Exploring a nanobody interface with a polymerase beta nucleotidyltransferase domain

The target is a polymerase beta nucleotidyltransferase domain-containing protein from unclassified Nitrospirota, possibly just one domain of it: MLRTTRRERIKSLAEDFNLDLIILFRMESKGLSCKKNDIDIAVRCNKKECDTHWDRGLVKAMADIFNNSRIALYQINEADPFLLFEIAYDGVPIYEKTQETYAAFQAWALDKFKKAEATLKQAQAMARL

The starting binder was a 119-residue nanobody: QVQLQESGGGLVQAGGSLRLSCAASGITISNYHMAWYRQTPGKQRERIAIITILGRAYYVDSVKGRFTISRDDAKNTMYLQMNSLIPEDTAVYYCNLFLFRGSGLLEFWGRGTQVTVSS

Computed backbone of the complex, before any changes:
């Protein structure tokens, strides 16, 4: 087959941008506040410096692969723990560098979520209403 | 200045329904997770529902199936639909916006609205 599949294009993109995880996810339709034509994509970079100089090239490449200019891109490394948990447990991995990458991310996201829940409980216990 | 204003509280008979609203000003709710809390005298404030930035809702068991949290980002307002109310639901209800940044928690609170469920 001469045609490059979307999967193959995503793999090449991940290698070019040094990503170890790419997850497709959707906004929950409850409340009807989400824009339904946006594609939400979460990515994790496997370099220490990704959070400083990661650029618009990735968004453009994703838009080309999905034939959709309305890509919302989320860095997993900087996500709020509640958002991180949704990405890990309601998203669909479309690329992982190793077969264990996604499972390790899920475990890490759960740990971050539990810590955030504990922080919220501690903050409330300290409030003397 | 950020302000959260609850409305829709009041007195209702058991089995009845109420809809609480939380209107935000000075802040755009679409950037935040939102929650409803309630507090009865002598007890700590309890979080009863969360709606995330992505619109996913979570509930404590005591309200699951009876209460529905929702958000309307265009109106900058969050809602709590409360059905099949029981006297144990009597409390002051507070709306809350929250977001974690790094290890820090950023929160904003409303002033609260009283809900009283008579038997």
């Amino acid at each position: 087959m001469l045609r490059t599949t979307r999967r193959e294009r995503i793999k090449s993109l991940a290698e070019d941008f040094n990503l170890d995880l790419i997850i497709l996810f959707r906004m929950e339709s409850k409340g009807l506040s989400c824009k339904k034509n946006d594609i939400d994509i979460a990515v994790r970079c496997n370099k220490k410096e990704c959070d400083t100089h990661w650029d618009r090239g990735l968004v453009k490449a994703m838009a080309d692969i999905f034939n959709n200019s309305r890509i919302a891109l989320y860095q997993i490394n900087e996500a709020d723990p509640f958002l991180l948990f949704e990405i890990a447990y309601d998203g669909v991995p479309i690329y992982e560098k190793t077969q264990e990458t996604y499972a390790a991310f899920q475990a890490w996201a759960l740990d971050k979520f539990k810590k955030a829940e504990a922080t919220l409980k501690q903050a409330q216990a300290m409030a003397r209403l | 200045q950020v302000q959260l204003q609850e409305s829709g509280g009041g007195l209702v008979q058991a089995g009845g329904s109420l809809r609480l609203s939380c209107a935000a000003s000075g802040i755009t709710i679409s950037n935040y997770h939102m929650a409803w809390y309630r507090q009865t005298p002598g007890k700590q404030r309890e979080r009863i529902a969360i709606i995330t930035i992505l619109g996913r809702a979570y509930y404590v068991d005591s309200v699951k199936g009876r209460f529905t949290i929702s958000r309307d980002d265009a109106k900058n307002t969050m809602y709590l639909q409360m059905n099949s109310l029981i006297p144990e639901d009597t409390a002051v209800y507070y709306c809350n916006l929250f977001l974690f940044r790094g290890s820090g928690l950023l929160e904003f609170w409303g002033r609260g609205t009283q809900v009283t469920v008579s038997s």

The site combined a hydrophobic helical surface, including target Pro81, Phe82, Leu83, Phe113 and Leu120, with the acidic residues Asp80, Glu86 and Asp90. Target Phe25, Arg26 and Glu28 lay on a neighbouring strand and loop. The nanobody met this site with all three CDR loops and part of its framework. Numbering runs sequentially along each chain rather than following an antibody scheme.

The structures here were computed, so every effect on binding is a prediction, not a measurement. Each variant was built on the running best, initially the starting nanobody, and compared with it.

1. The first variant combined R56K and F100L. In CDR2, Arg56 had formed salt bridges with target Glu86 and Asp90. In CDR3, Phe100 had rested against target Pro81, Phe82, Ala116, Thr119 and Leu120, its backbone hydrogen-bonded to Asp80. By the model, the variant was far less likely to bind, and no reliable pose emerged. Both replacements look conservative, but lysine lacks arginine's broad hydrogen-bonding head and leucine covers less surface than an aromatic ring. Either difference could have mattered.

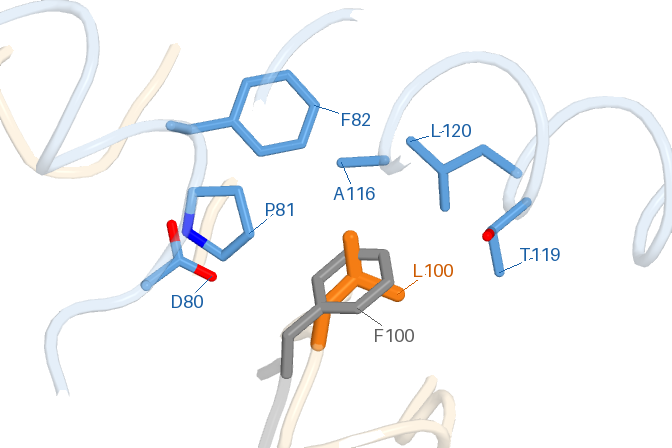
F100L beside target Asp80, Pro81, Phe82 and Leu120, with the old side chain in gray, the new one in orange and target residues in blue. Dashes in these pictures mark polar contacts in a single prediction; some don't hold up in repeat predictions, and the text doesn't count them.

2. Next came H33L and F100I. His33 in CDR1 had hydrogen-bonded to target Asp80 and touched Phe82, while Phe100 occupied its hydrophobic patch. The modelled interface deteriorated sharply, leaving the nanobody without a dependable placement. Leucine cannot supply histidine's hydrogen bond, and isoleucine may fill the patch poorly, though the two effects could not be separated.

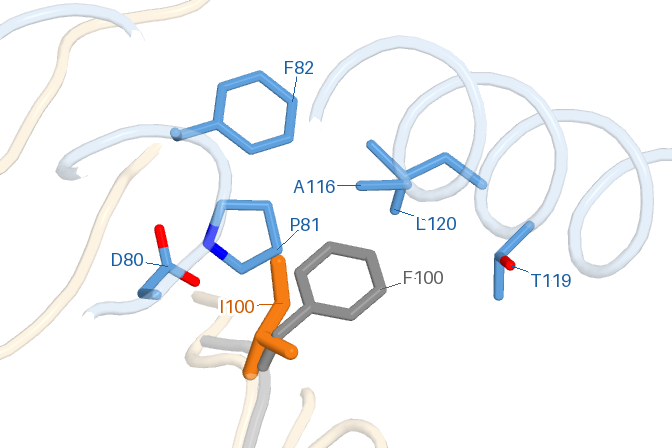
F100I, overlaid on the earlier design's pose, near target Pro81, Phe82, Ala116 and Leu120.

3. L54E and L99K exchanged two leucines for charged residues. Leu54 in CDR2 had nestled against target Phe25, Met27, Leu83 and Glu86, with a backbone hydrogen bond to Glu28. Leu99 in CDR3 had leaned on target Asp80. The model rated this variant less likely to bind and could not place it with confidence. A glutamate among hydrophobic and acidic neighbours was plausibly costly, and the chance for Lys99 to pair with Asp80 did not rescue the combination.

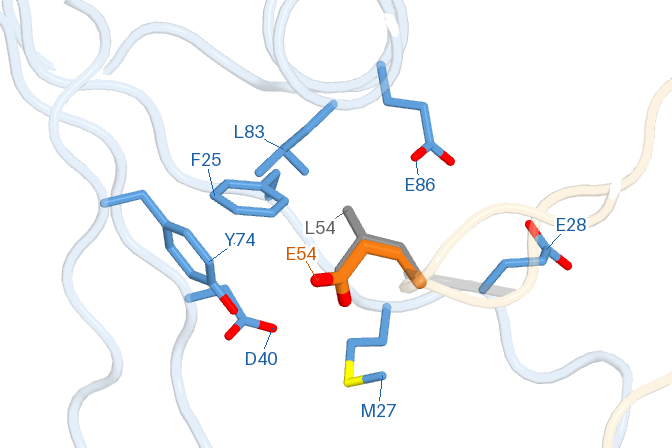
L54E, superimposed on the earlier design's pose, among target Phe25, Met27, Leu83 and Glu86.

4. T52H and R56Q both altered CDR2, where Thr52 had hydrogen-bonded to target Glu86 and Arg56 had paired with Glu86 and Asp90. Binding became much less likely in the model, with no trustworthy pose. Glutamine removed the positive charge facing those acids, and histidine may have been too bulky so close to the target helix.

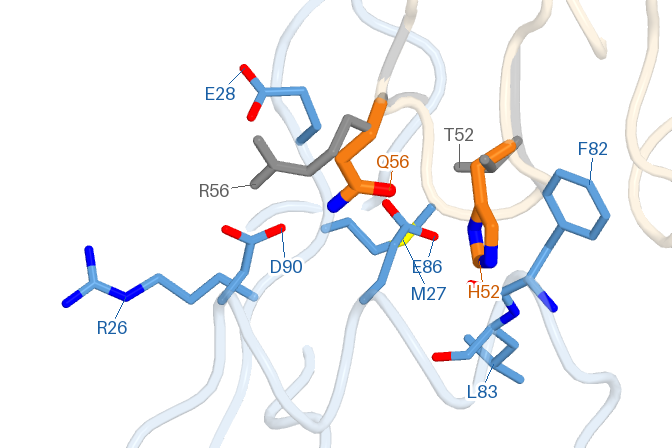
T52H and R56Q, overlaid on the earlier design's pose, near target Phe82, Glu86 and Asp90.

5. I53L and A57T changed two more CDR2 positions. Ile53 had only grazed target Met27, and Ala57 had made no lasting contact. The modelled interface improved, and both replacements entered the running best. Leu53 brushed target Leu83, while Thr57 stayed clear. Binder Thr52 and Tyr58 gained contacts with target Phe82 and Phe113, respectively, although framework Arg47 lost its salt bridge to target Glu117. The loop may have settled more favorably, but the new residues' own contacts did not explain the gain.

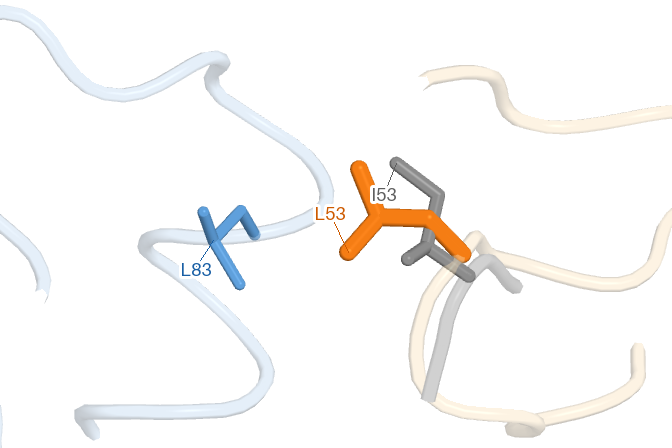
I53L next to target Leu83.

6. L54E returned, now with F100T. Leu54 had been touching target Phe25, Leu83 and Glu86, and Phe100 still lay between the target's Phe82 and Leu120. This variant was much less likely to bind, by the model, and its position was uncertain. Each replacement put a polar side chain against largely hydrophobic surface, a likely source of the loss.

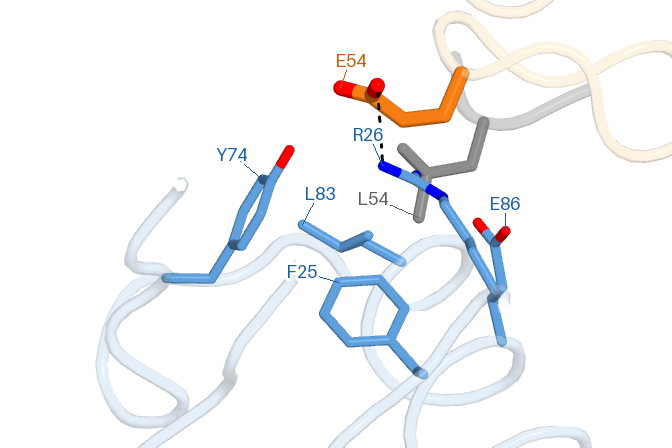
L54E with target Phe25, Arg26, Leu83 and Glu86.

7. T52V was paired with L99R. Thr52 had touched target Phe82 and hydrogen-bonded to Glu86, while Leu99 lay against Asp80. The modelled interface deteriorated. Val52 contacted both Phe82 and Glu86 but made no hydrogen bond, and Arg99 only skimmed Asp80, forming no salt bridge. Binder Arg47 regained target Glu117, while binder Tyr58 lost Phe113. Valine kept threonine's bulk without a hydroxyl to compensate, which may have hurt, as may the weaker packing at position 99.

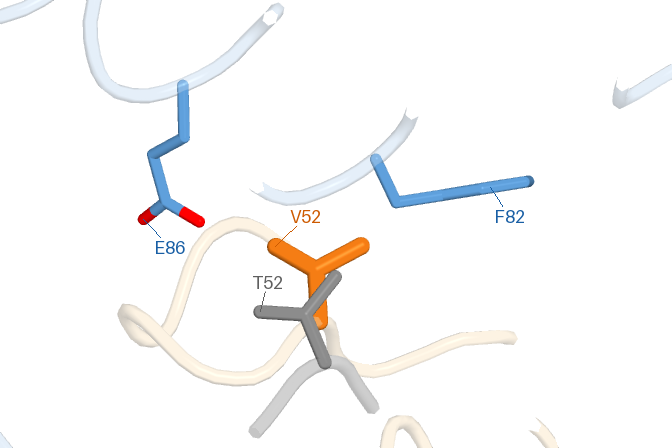
T52V beside target Phe82 and Glu86.

8. The same positions then received T52N and L99F, replacing the threonine at target Phe82 and Glu86 and the leucine at Asp80. The predicted chance of binding fell steeply, and no convincing pose was found. Asparagine can donate hydrogen bonds, but both new side chains were larger than the old ones, so crowding was a possible cause.

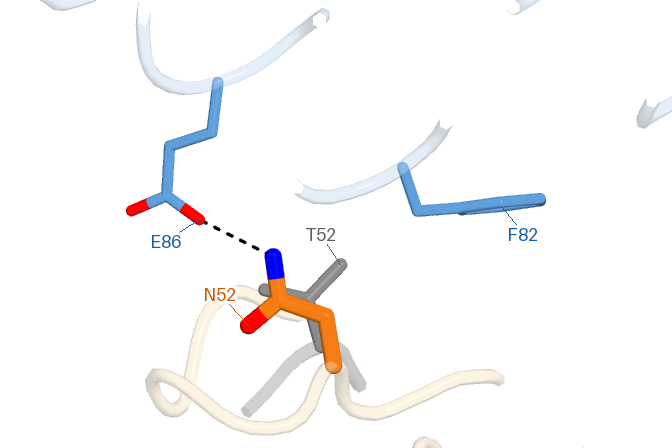
T52N with target Phe82 and Glu86.

9. L53S and R56G trimmed two CDR2 side chains. Leu53 had lightly touched target Leu83, and Arg56 had lain along Glu86 while pairing with Asp90. By the model, binding was far less likely, with no settled arrangement of the two proteins. Glycine eliminated the salt bridge and may have loosened the loop, while serine's share of the loss remained unknown.

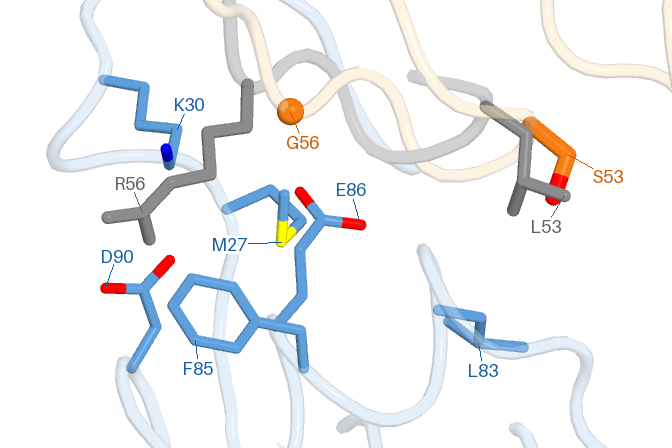
L53S and R56G near target Leu83, Phe85, Glu86 and Asp90.

10. H33Q and R56L replaced the histidine that contacted target Asp80 and Phe82 and the arginine that contacted Glu86 and Asp90. The modelled interface deteriorated badly, and the nanobody could not be positioned reliably. Glutamine offers hydrogen bonding without a ring, and leucine offers packing without a charge. Each may have preserved only part of what its position needed.

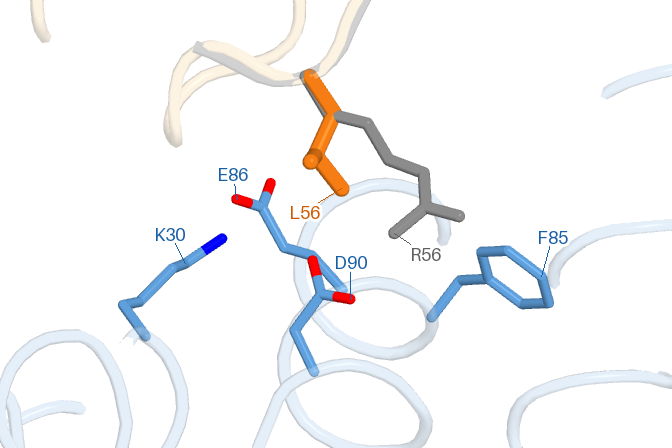
R56L, laid over the earlier design's pose, near target Phe85, Glu86 and Asp90.

11. S30R was combined with T52A. Ser30 in CDR1 had no persistent target contact, while Thr52 touched target Phe82 and hydrogen-bonded to Glu86. The model found the variant more likely to bind, making it the running best with both replacements kept. Arg30 formed a salt bridge with target Glu28, despite the like charge of target Arg26 nearby. Ala52 sat against Glu86, which now hydrogen-bonded to the backbone of binder Leu54 and Gly55, and binder His33 reached target Leu83. Alanine may have let the loop close around Glu86, though the new salt bridge could also account for the gain.

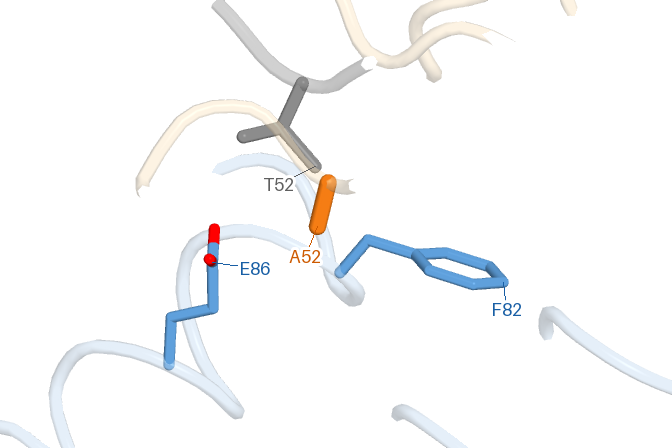
T52A alongside target Phe82 and Glu86.

12. A52I and L53F enlarged adjacent CDR2 residues. Ala52 had touched target Glu86, and the Leu53 backbone had hydrogen-bonded to it. A large deterioration of the modelled interface followed, and the pose shifted. Ile52 now met target Phe82 and Phe53 met Leu83, with neither retaining its Glu86 contact. Binder His33 lost target Leu83, and binder Arg47 lost Leu120 and Gln124. New contacts, including salt bridges from binder Arg47 to Glu117 and Arg56 to Glu86, did not compensate. The added bulk probably displaced the loop.

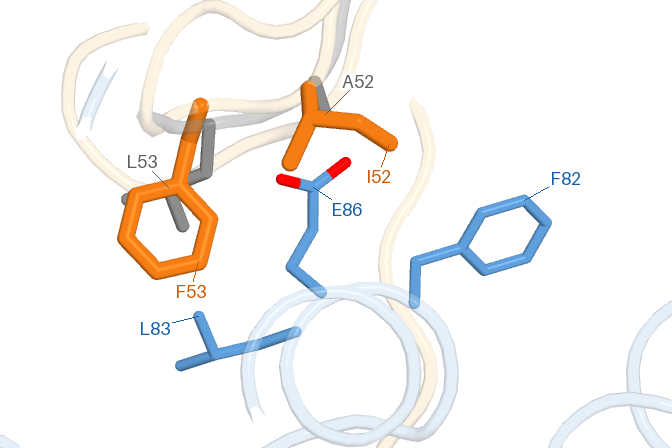
A52I and L53F near target Phe82, Leu83 and Glu86, with the old binder laid onto the new pose.

13. L54F came with L99N. Leu54 had contacted target Phe25, Arg26, Leu83 and Glu86, and Leu99 still rested on Asp80. This variant was less likely to bind, by the model. Phe54 kept the backbone hydrogen bond to Glu86 and traded target Arg26 for Met27 and Tyr74, while binder Leu105 gained target Thr119. Asn99 hardly reached Asp80. That weakened packing may explain the decline, although a poor fit of the larger ring could not be excluded.

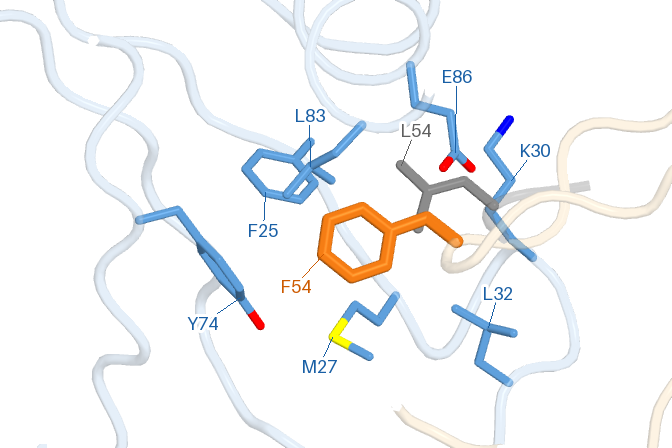
L54F among target Phe25, Met27, Tyr74, Leu83 and Glu86.

14. L54A and L106Q replaced the leucine at target Phe25, Arg26, Leu83 and Glu86 and a CDR3 leucine with no stable contact. The modelled interface was essentially unchanged, and the running best stayed in place. Ala54 touched target Phe25, Met27 and Glu86 and preserved the backbone hydrogen bond, while Gln106 remained away from the target. This suggested that position 54 did not need a large side chain.

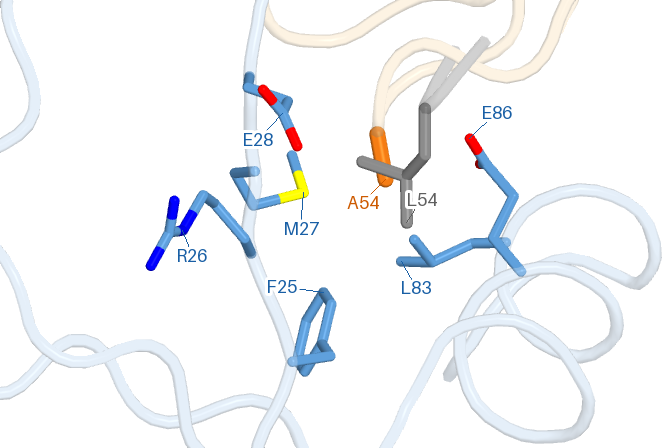
L54A near target Phe25, Met27, Leu83 and Glu86.

15. Y58E and E107D changed a CDR2 tyrosine lying against target Phe82 and Phe113 and a CDR3 glutamate that just grazed Ala123. The model judged binding far less likely. Neither new residue held a contact, and binder Arg47 exchanged target Leu120 and Gln124 for a salt bridge with Glu117. Losing the tyrosine's aromatic packing was the likelier cause, given how little Glu107 had touched.

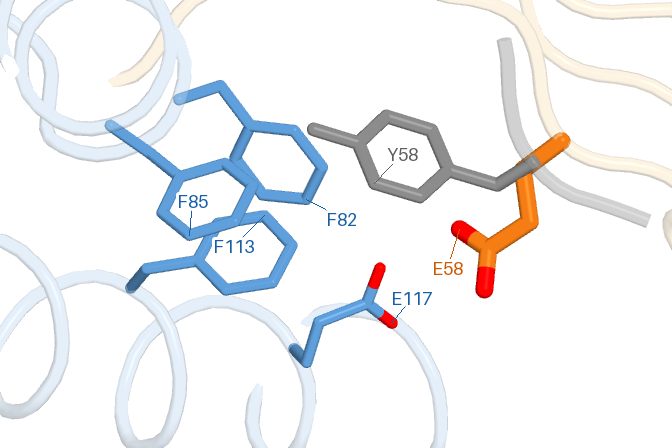
Y58E with target Phe82, Phe85, Phe113 and Glu117.

The overall best was variant 11, carrying S30R, T52A, I53L and A57T. By the model it was far more likely to bind than the starting nanobody, although confidence in its predicted interface was only moderate.

Its sequence was: QVQLQESGGGLVQAGGSLRLSCAASGITIRNYHMAWYRQTPGKQRERIAIIALLGRTYYVDSVKGRFTISRDDAKNTMYLQMNSLIPEDTAVYYCNLFLFRGSGLLEFWGRGTQVTVSS

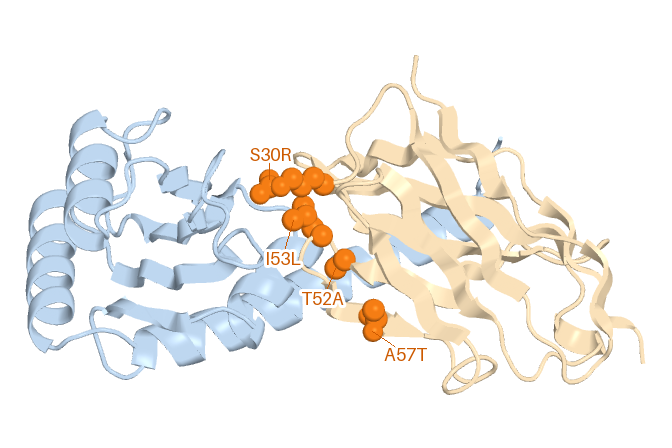
The whole final complex, with the target in pale blue, the binder in pale orange and side chains that differ from the start as orange spheres.

What does this target want from a binder? Because replacements came in pairs, individual preferences remain inferences. The predictions favor aromatic side chains at binder positions 58 and 100, covering the surface around target Phe82, with Ile50, Phe98 and Leu105 supplying further hydrophobic contact. They also favor His33 and Leu99 at target Asp80, Arg56 at Asp90, and possibly Arg30 at Glu28.

Around target Glu86, the predictions favor a compact CDR2 that offers backbone hydrogen bonds, with alanine at binder position 52, leucine at 53 and leucine or alanine at 54. They argue against bulk at 52, glutamate at 54 or 58, and swapping Leu99 for a positive charge simply because an acid is nearby. Even similar-looking substitutes for Arg56 and Phe100 appeared only in variants predicted to bind far less well.